The target is an SseB protein N-terminal domain-containing protein from Actinomycetes.

Target sequence: MSSPDSGRPLPHSLDAPADDGLPDPGLEQAIGEWATASGDTSGHQRAVIEAFRIARLYVPAVSPERDRIGMVALRREDGMTAIALFTSIDRLTAWKPEARPLPHLGSVVAAMAKEDGHTMCVIDIDGPITATLPIEAILAD

Starting minibinder sequence: NAQFSIGDDSADPRRRWRPYVVPRVDLSDERSIRRFERRVRRELGERDAEAALRFLHEPLAEYRAAAAQ

The two are predicted to dock like this:
Amino acid sequence: MSSPDSGRPLPHSLDAPADDGLPDPGLEQAIGEWATASGDTSGHQRAVIEAFRIARLYVPAVSPERDRIGMVALRREDGMTAIALFTSIDRLTAWKPEARPLPHLGSVVAAMAKEDGHTMCVIDIDGPITATLPIEAILAD
Amino acid sequence: NAQFSIGDDSADPRRRWRPYVVPRVDLSDERSIRRFERRVRRELGERDAEAALRFLHEPLAEYRAAAAQ
Repeated sequence: MSSPDSGRPLPHSLDAPADDGLPDPGLEQAIGEWATASGDTSGHQRAVIEAFRIARLYVPAVSPERDRIGMVALRREDGMTAIALFTSIDRLTAWKPEARPLPHLGSVVAAMAKEDGHTMCVIDIDGPITATLPIEAILAD
Repeated sequence: NAQFSIGDDSADPRRRWRPYVVPRVDLSDERSIRRFERRVRRELGERDAEAALRFLHEPLAEYRAAAAQ
């Protein structure tokens, strides 16, 4: 017997911004402008940081065992680790089809990643434009 | 090194990112579940937290159904 409505959004979700799974427009624009910039990009990097803090991003959640949920993160041979973040559900699903996208506010997810010992956020790995941000830059004043 | 980059920023295989799993929630442990839910609600507020927690509740229901066999 199914329970099709046990997780149904309350009526107020129709009056608030729905999670449509699409990229935050401000963050997508800031990343795109950074990707095409030349010369000194420090202003573009600041604009991406500001947009990131207030954007909804998707974290890839997996269930490698029936009784566990975890998040997919990234590591390099030099021991550095990063949280993997996606600007859209489609970009996450293209990267890891078995993962479920969990929405998080950028500032919140950066704080979580620091607590986990990550130093970087990688946005849209294998996506159209991959951006990598230092967590300390996101959390700075 | 903790620097900004955009686009494919490494041809060096030693700098390539590889995925791995960080454990987050133990579905057999009600304290683990409540701790995660409290954190999400605190950080996102009630409305946004309910939307975010929907993605937890389906696998939790599946786990509980299997465990009740």

All structures and binding effects described here are computed predictions, and none comes from a measurement.

## Mutant 1: R47Q

Arg47, in the binder's second helix, grazes target Ala16. With R47Q introduced, predicted affinity holds steady relative to the template, meaning the best design so far. Gln47 makes no lasting target contact, so the arginine's glancing touch probably contributes little. The template is unchanged.

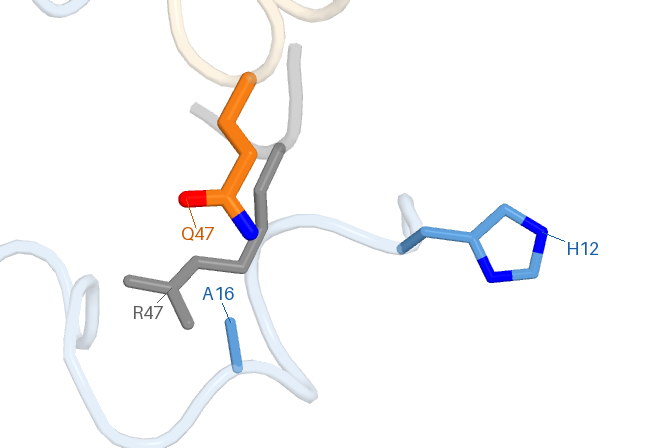
R47Q near target His12 and Ala16, with the old side chain in gray, the new one in orange and target residues in blue. Throughout, dashed lines are the polar contacts of just the one model drawn; the description keeps to bonds found in a majority of the models.

## Mutant 2: N1D/R15M

The binder's terminal Asn1 brushes target Met120, while its loop residue Arg15 lies near the like charge of target Arg76. Following N1D/R15M, the binder is expected to bind as tightly as the template. Asp1 has no stable partner, and Met15 rests against Arg76. Replacing a possible repulsion with packing looks helpful, but the pair brings no net benefit and is set aside.

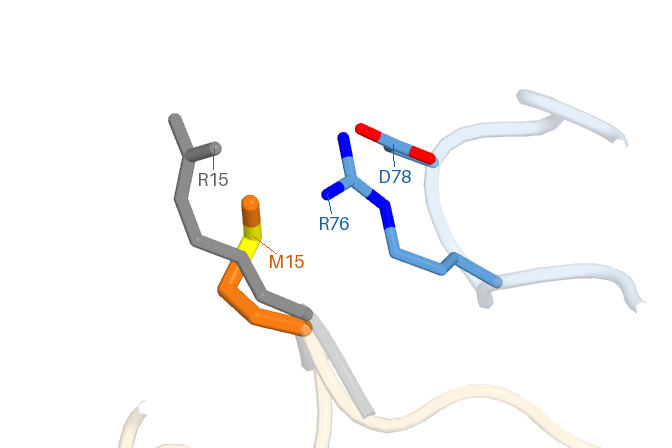
R15M with target Arg76 and Asp78.

## Mutant 3: R15A/R47K

These swaps again remove binder Arg15 from beside target Arg76, and binder Arg47 from beside target Ala16. The R15A/R47K mutant should bind as avidly as the template, by prediction. Ala15 only skims Arg76, and Lys47 finds no consistent contact. Neither neutral replacement of Arg15 has come with a gain, suggesting that the repulsion is weak, perhaps because water screens it. The template stays.

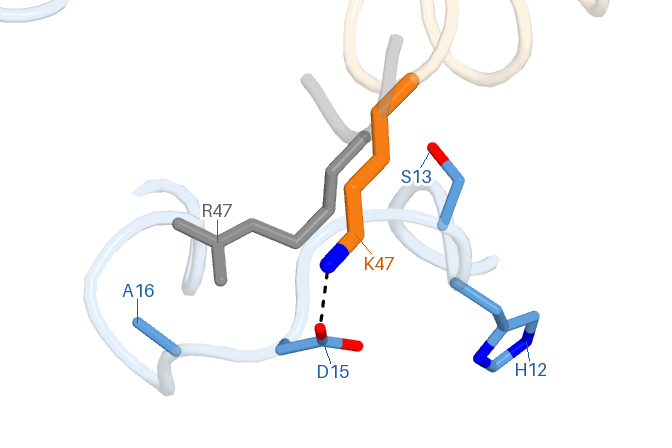
R47K with target His12, Ser13, Asp15 and Ala16.

## Mutant 4: R14E/R18E

Binder Arg14, in a loop, lightly touches target Arg76 and Glu77. Arg18, on the binder's strand, forms a backbone hydrogen bond with target Arg75. Computed binding strength for R14E/R18E seems level with the template. Both glutamates keep the contacts of the arginines they replace. A main-chain bond needs no particular side chain, which may explain the tolerance here. Neither swap is kept.

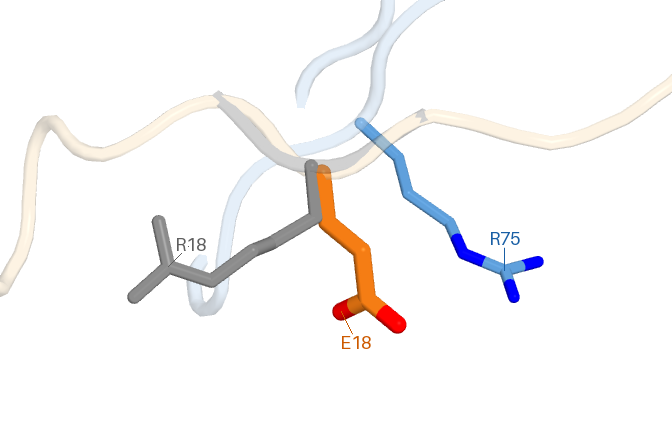
R18E beside target Arg75.

## Mutant 5: N1G

This swap removes the side chain of binder Asn1, which just reaches target Met120. With N1G introduced, modelled affinity is essentially unchanged. Gly1 has no persistent contact, although farther away binder Phe55 now meets target Ile69. The terminal residue appears to carry little of the interface, and the template stands.

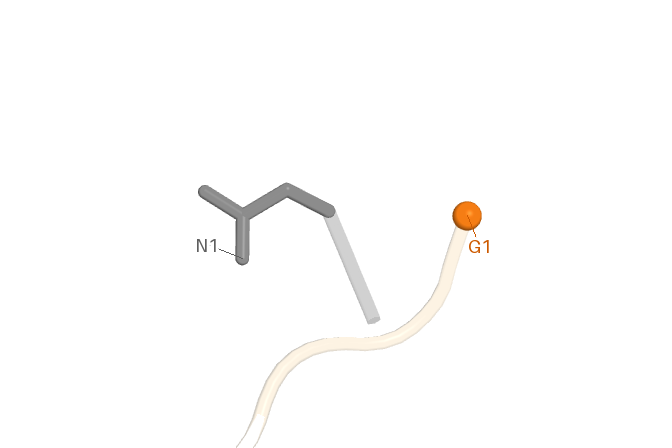
N1G, with the old binder laid onto the new pose and no target residue close enough to draw.

## Mutant 6: Y20F

Tyr20, on the binder's strand, bonds through its backbone to target Ala73 and lies against Ala73, Leu74, Arg75 and Thr81. Following Y20F, the binder is predicted to hold the target about as tightly as before. Phe20 preserves all these interactions, so the ring and main chain probably do the work while the hydroxyl is dispensable. The template retains tyrosine.

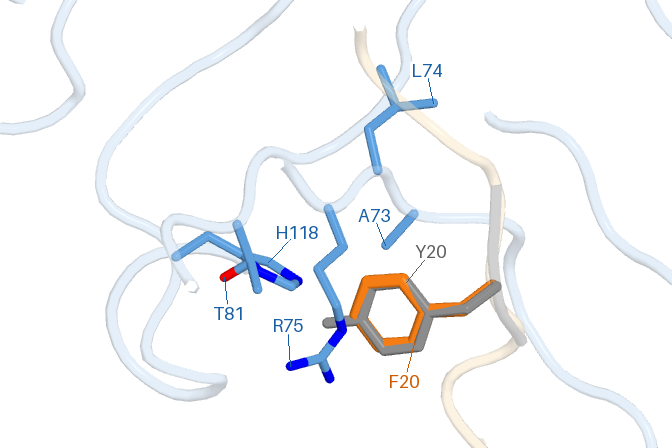
Y20F among target Ala73, Leu74, Arg75, Thr81 and His118.

## Mutant 7: R54K

Arg54, in the binder's second helix, leans on Pro9 near the target's N-terminus. The binder with R54K is expected to bind as avidly as the template. Lys54 keeps the positive charge but loses the proline contact, which therefore seems to be worth little. The swap is not adopted.

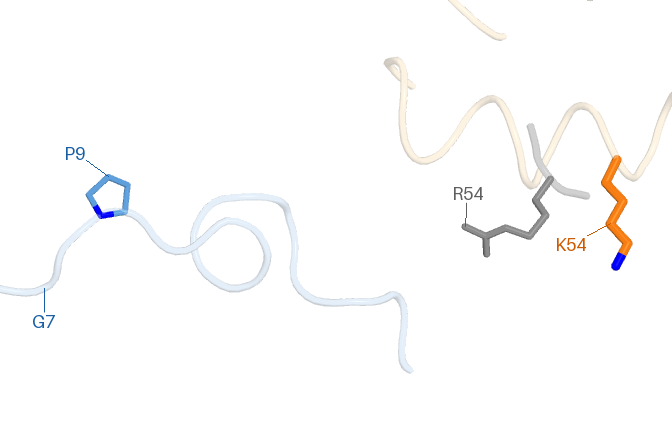
R54K near target Gly7 and Pro9.

## Mutant 8: G7S

Gly7, in the binder's N-terminal loop, shares a backbone hydrogen bond with target Thr130. Predicted binding strength for G7S appears level with the template. Ser7 maintains that bond and adds no contact. The site evidently has room for a side chain and does not need glycine's flexibility. Gly7 remains in the template.

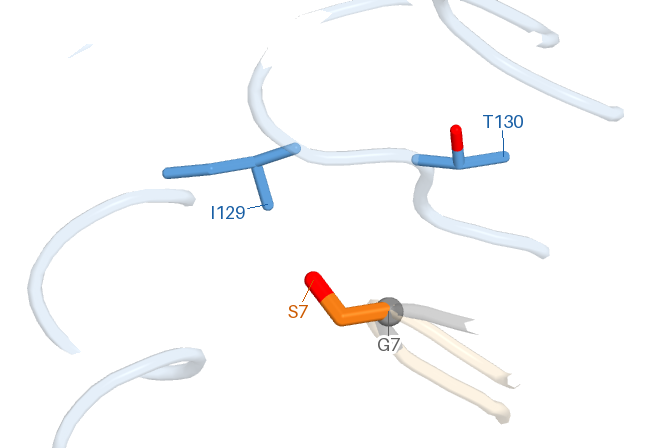
G7S beside target Ile129 and Thr130.

## Mutant 9: A2K

Ala2, in the same binder loop, sits against target Pro134. With A2K introduced, computed affinity holds steady. The loop nevertheless shifts, and Lys2 makes backbone hydrogen bonds with target Pro128 and Thr130. Binder Asn1 bonds to the backbone of target Gly127, and binder Gln3 meets Thr130. Binder Phe4 leaves target Gln45, Ile49 and Leu133 and picks up Ala35. New hydrogen bonds may simply offset lost packing, and the template is unchanged.

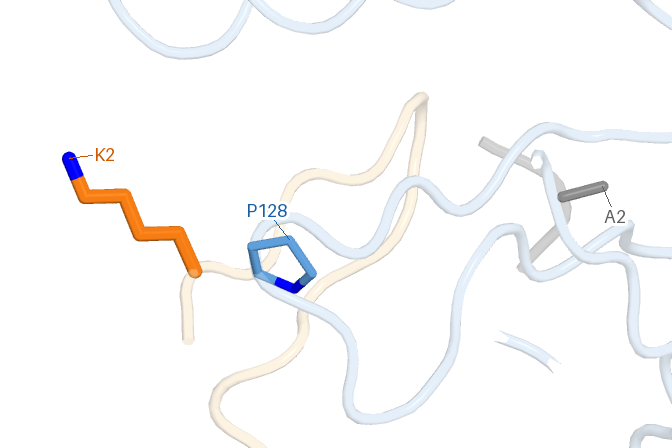
A2K near target Pro128, with the old binder laid onto the new pose.

## Mutant 10: E43Y

Glu43, in the binder's first helix, touches Val108 on a target helix. Following E43Y, the binder is predicted to bind more tightly than the template. Tyr43 spreads across target Val108, Ala111, Met112 and Glu115 and hydrogen bonds to Glu115. Binder Arg39 also gains a bond to the backbone of Met112. Tyrosine plausibly suits this mixed surface because its ring covers the nonpolar side chains while its hydroxyl can serve the acidic edge, which would repel a glutamate. This mutant becomes the template.

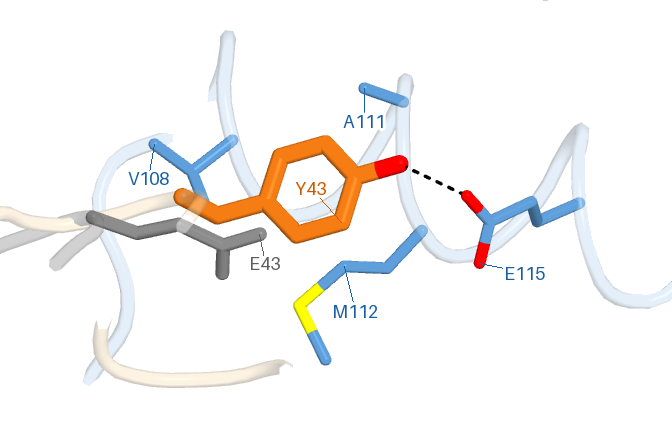
E43Y against target Val108, Ala111, Met112 and Glu115.

## Mutant 11: N1G

In the Tyr43 template, binder Asn1 has no regular target partner. The binder with N1G should, by prediction, match this template in affinity. Gly1 is equally unengaged, supporting the view that the first residue matters little. The swap is left out.

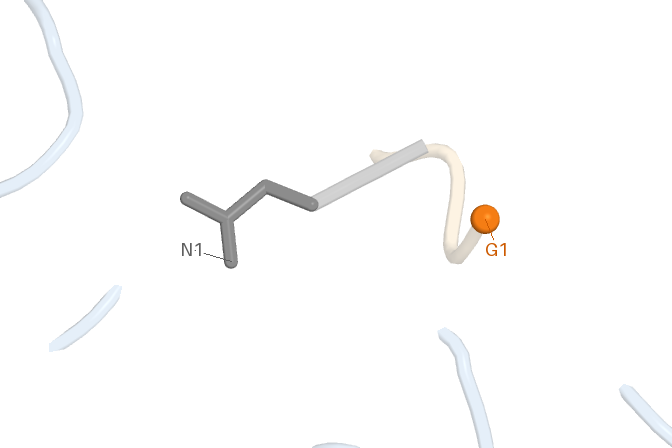
N1G, with the old binder superposed on the new pose and no target residue within drawing range.

## Mutant 12: L27V

Leu27, in the loop just beyond the binder's strand, makes a backbone hydrogen bond with target Asp67 and nestles against Asp67 and Ile69. Modelled binding strength for L27V is lower than for the template. Val27 retains those contacts, but in the binder's second helix Pro59 loses target Ile69 and Tyr63 loses target Asp67. The shorter, beta-branched side chain may be less able to support that helix against the target. Leucine stays.

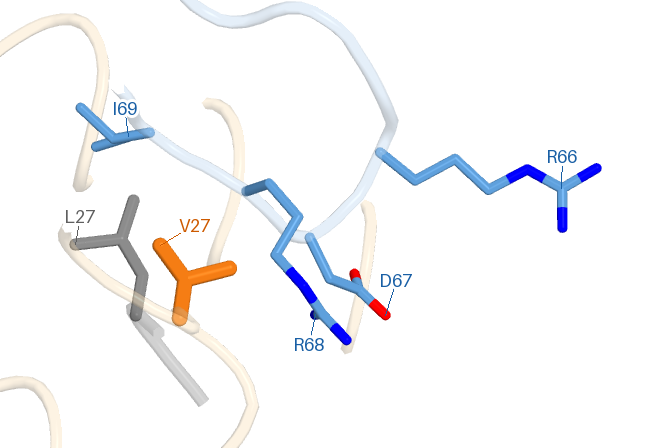
L27V with target Arg66, Asp67, Arg68 and Ile69.

## Mutant 13: L27N

Here binder Leu27, with its contacts to target Asp67 and Ile69, gives way to a polar residue of similar size. With L27N introduced, predicted affinity falls. Asn27 keeps its interactions with Asp67 but loses Ile69, as does binder Pro59. Target Leu102 exchanges binder Phe55 for Leu56, and binder Ser28 meets Asp67. Taken with L27V, this suggests that the site needs both leucine's reach and its hydrophobicity to organize packing around Ile69. The template is retained.

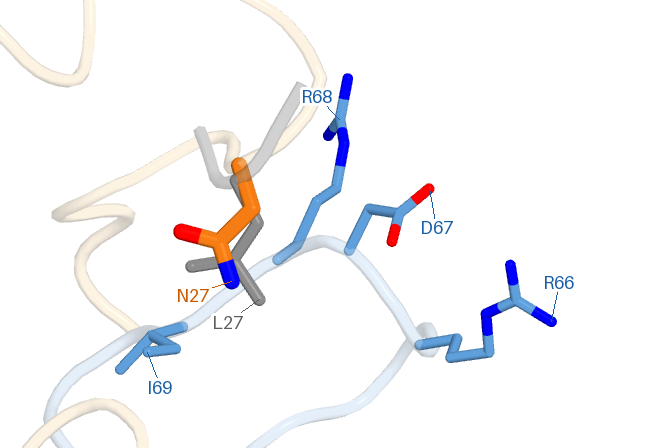
L27N with target Arg66, Asp67, Arg68 and Ile69.

## Mutant 14: R24S

Arg24, on the binder's strand, bonds to the backbone of target Ile69, lies over Gly70 and Met71, and forms a salt bridge with Asp116. Following R24S, the binder is expected to grip the target more tightly than the template does.

Ser24 keeps only the backbone bond. Binder Val25 now contacts target Ile69, and binder Asp48 gains a salt bridge with target Arg56 and contact with Pro103. Meanwhile binder Tyr43 and Leu44 lose target Ala111 and Val108, respectively. Removing a bulky side chain may let the strand and helices settle more favorably, outweighing the lost salt bridge. R24S joins E43Y in the template.

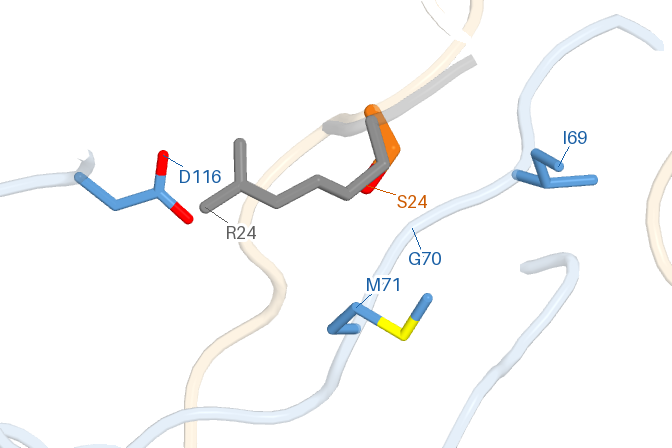
R24S with target Ile69, Gly70, Met71 and Asp116.

## Mutant 15: R18E

Binder Arg18, backbone-bonded to target Arg75, is now swapped on its own. The binder with R18E is predicted to bind less avidly than the template. Glu18 keeps the bond, and the differences lie elsewhere. Binder Val25 loses target Ile69, and the salt bridge from binder Asp48 to target Arg56 disappears. Binder Leu44 moves from target His104 to Val108, while binder Tyr43 regains Ala111 and binder Arg42 pairs with Glu115.

The local contacts do not explain the loss. Since the swap was tolerated alongside R14E in the starting design, its cost seems to depend on the surrounding sequence. Arg18 stays.

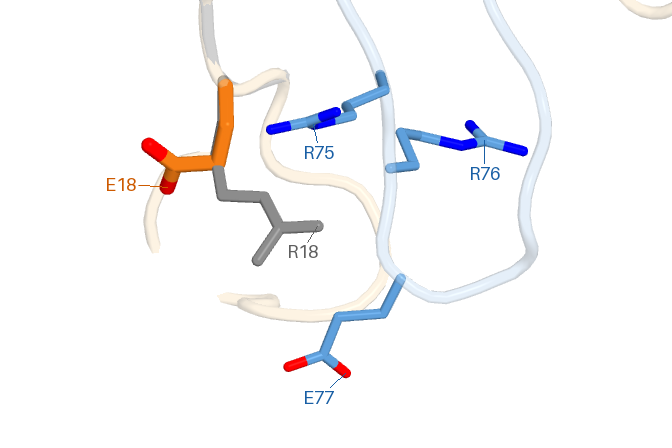
R18E with target Arg75, Arg76 and Glu77.

## Mutant 16: F55L/E58Y

In the binder's second helix, Phe55 sits among target Ala61, Val62, Ile69, Arg100 and Leu102, and Glu58 forms a salt bridge with Arg100. Computed binding strength for F55L/E58Y is below that of the template. Leu55 merely grazes Arg100 and Leu102, and Tyr58 scarcely reaches Arg100. Binder Asp48 and Tyr63 also lose packing contacts, despite some gains at binder Ser24, Arg42 and Tyr43. An underfilled hydrophobic patch and a broken salt bridge are both plausible causes, but the double swap cannot separate them. Neither is carried forward.

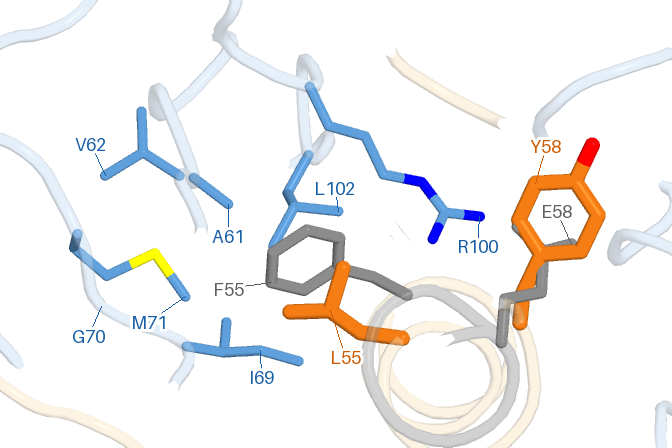
F55L/E58Y with target Ala61, Val62, Ile69, Gly70, Met71, Arg100 and Leu102.

## Mutant 17: G7D/P59K

Binder Gly7 offers only its backbone bond to target Thr130, while Pro59, within the binder's second helix, touches target Ile69. With G7D/P59K introduced, predicted affinity rises above the template's. Asp7 keeps the bond, adds another to the Thr130 backbone and rests against target Ile129. Lys59 contacts target Ser63 as well as Ile69. Aspartate may secure the loop in a way serine did not, and replacing proline may relieve helical strain while extending reach. Neither swap was tested alone, so the gain belongs to the pair, and both are kept.

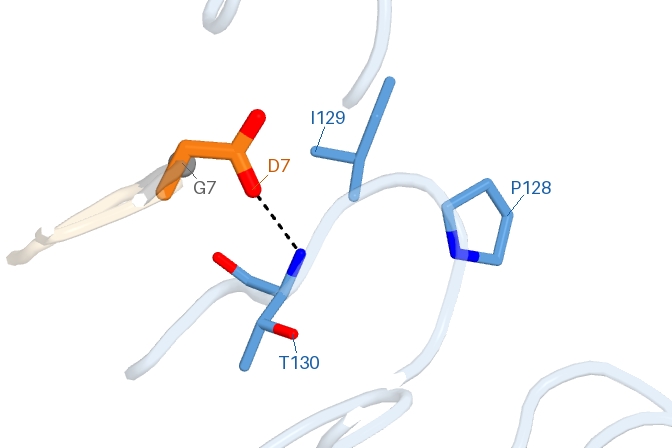
G7D with target Pro128, Ile129 and Thr130.

## The resulting design

The best design is G7D/R24S/E43Y/P59K. It is predicted to bind far better than the starting binder, and its interface is modelled with confidence.

Final sequence: NAQFSIDDDSADPRRRWRPYVVPSVDLSDERSIRRFERRVRRYLGERDAEAALRFLHEKLAEYRAAAAQ

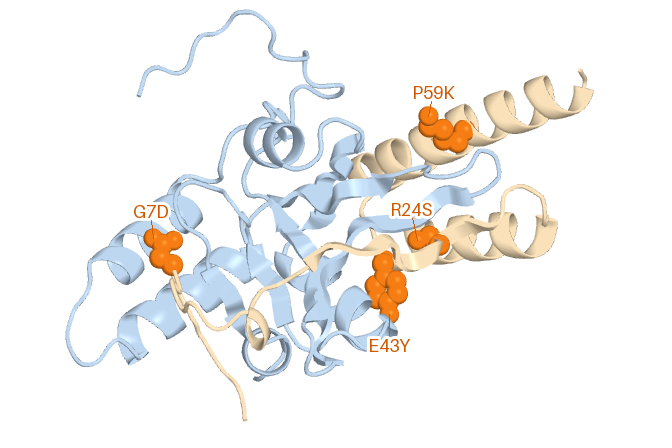
The whole final complex, with the target in pale blue, the binder in pale orange and side chains that differ from the start as orange spheres.

## What the target wants from a binder

The predictions favor a binder whose residues 18 to 27 run along target Asp67 to Arg75, held by backbone hydrogen bonds. On this segment, either tyrosine or phenylalanine serves at position 20, serine outperforms arginine at 24, and leucine is preferred at 27.

Large nonpolar side chains flank that pairing. Binder Phe4 and Ile6 cover the patch around target Trp34, and binder Trp17 lies among target Leu74, Met80, Met120 and Val122. These positions were never varied, so their importance is inferred from contacts alone.

On the binder's helices, the models favor tyrosine at 43, facing target Val108, Met112 and Glu115. They also favor keeping Phe55 near target Ile69 and Leu102, together with Glu58 opposite target Arg100. Asp7 and Lys59 are supported as a pair.

The swaps tried at binder positions 1, 2, 14, 15, 47 and 54 offer no predicted gain. The changes to avoid are a shorter or polar residue at 27, the combined loss of Phe55 and Glu58, and glutamate at 18 once Ser24 and Tyr43 are in place.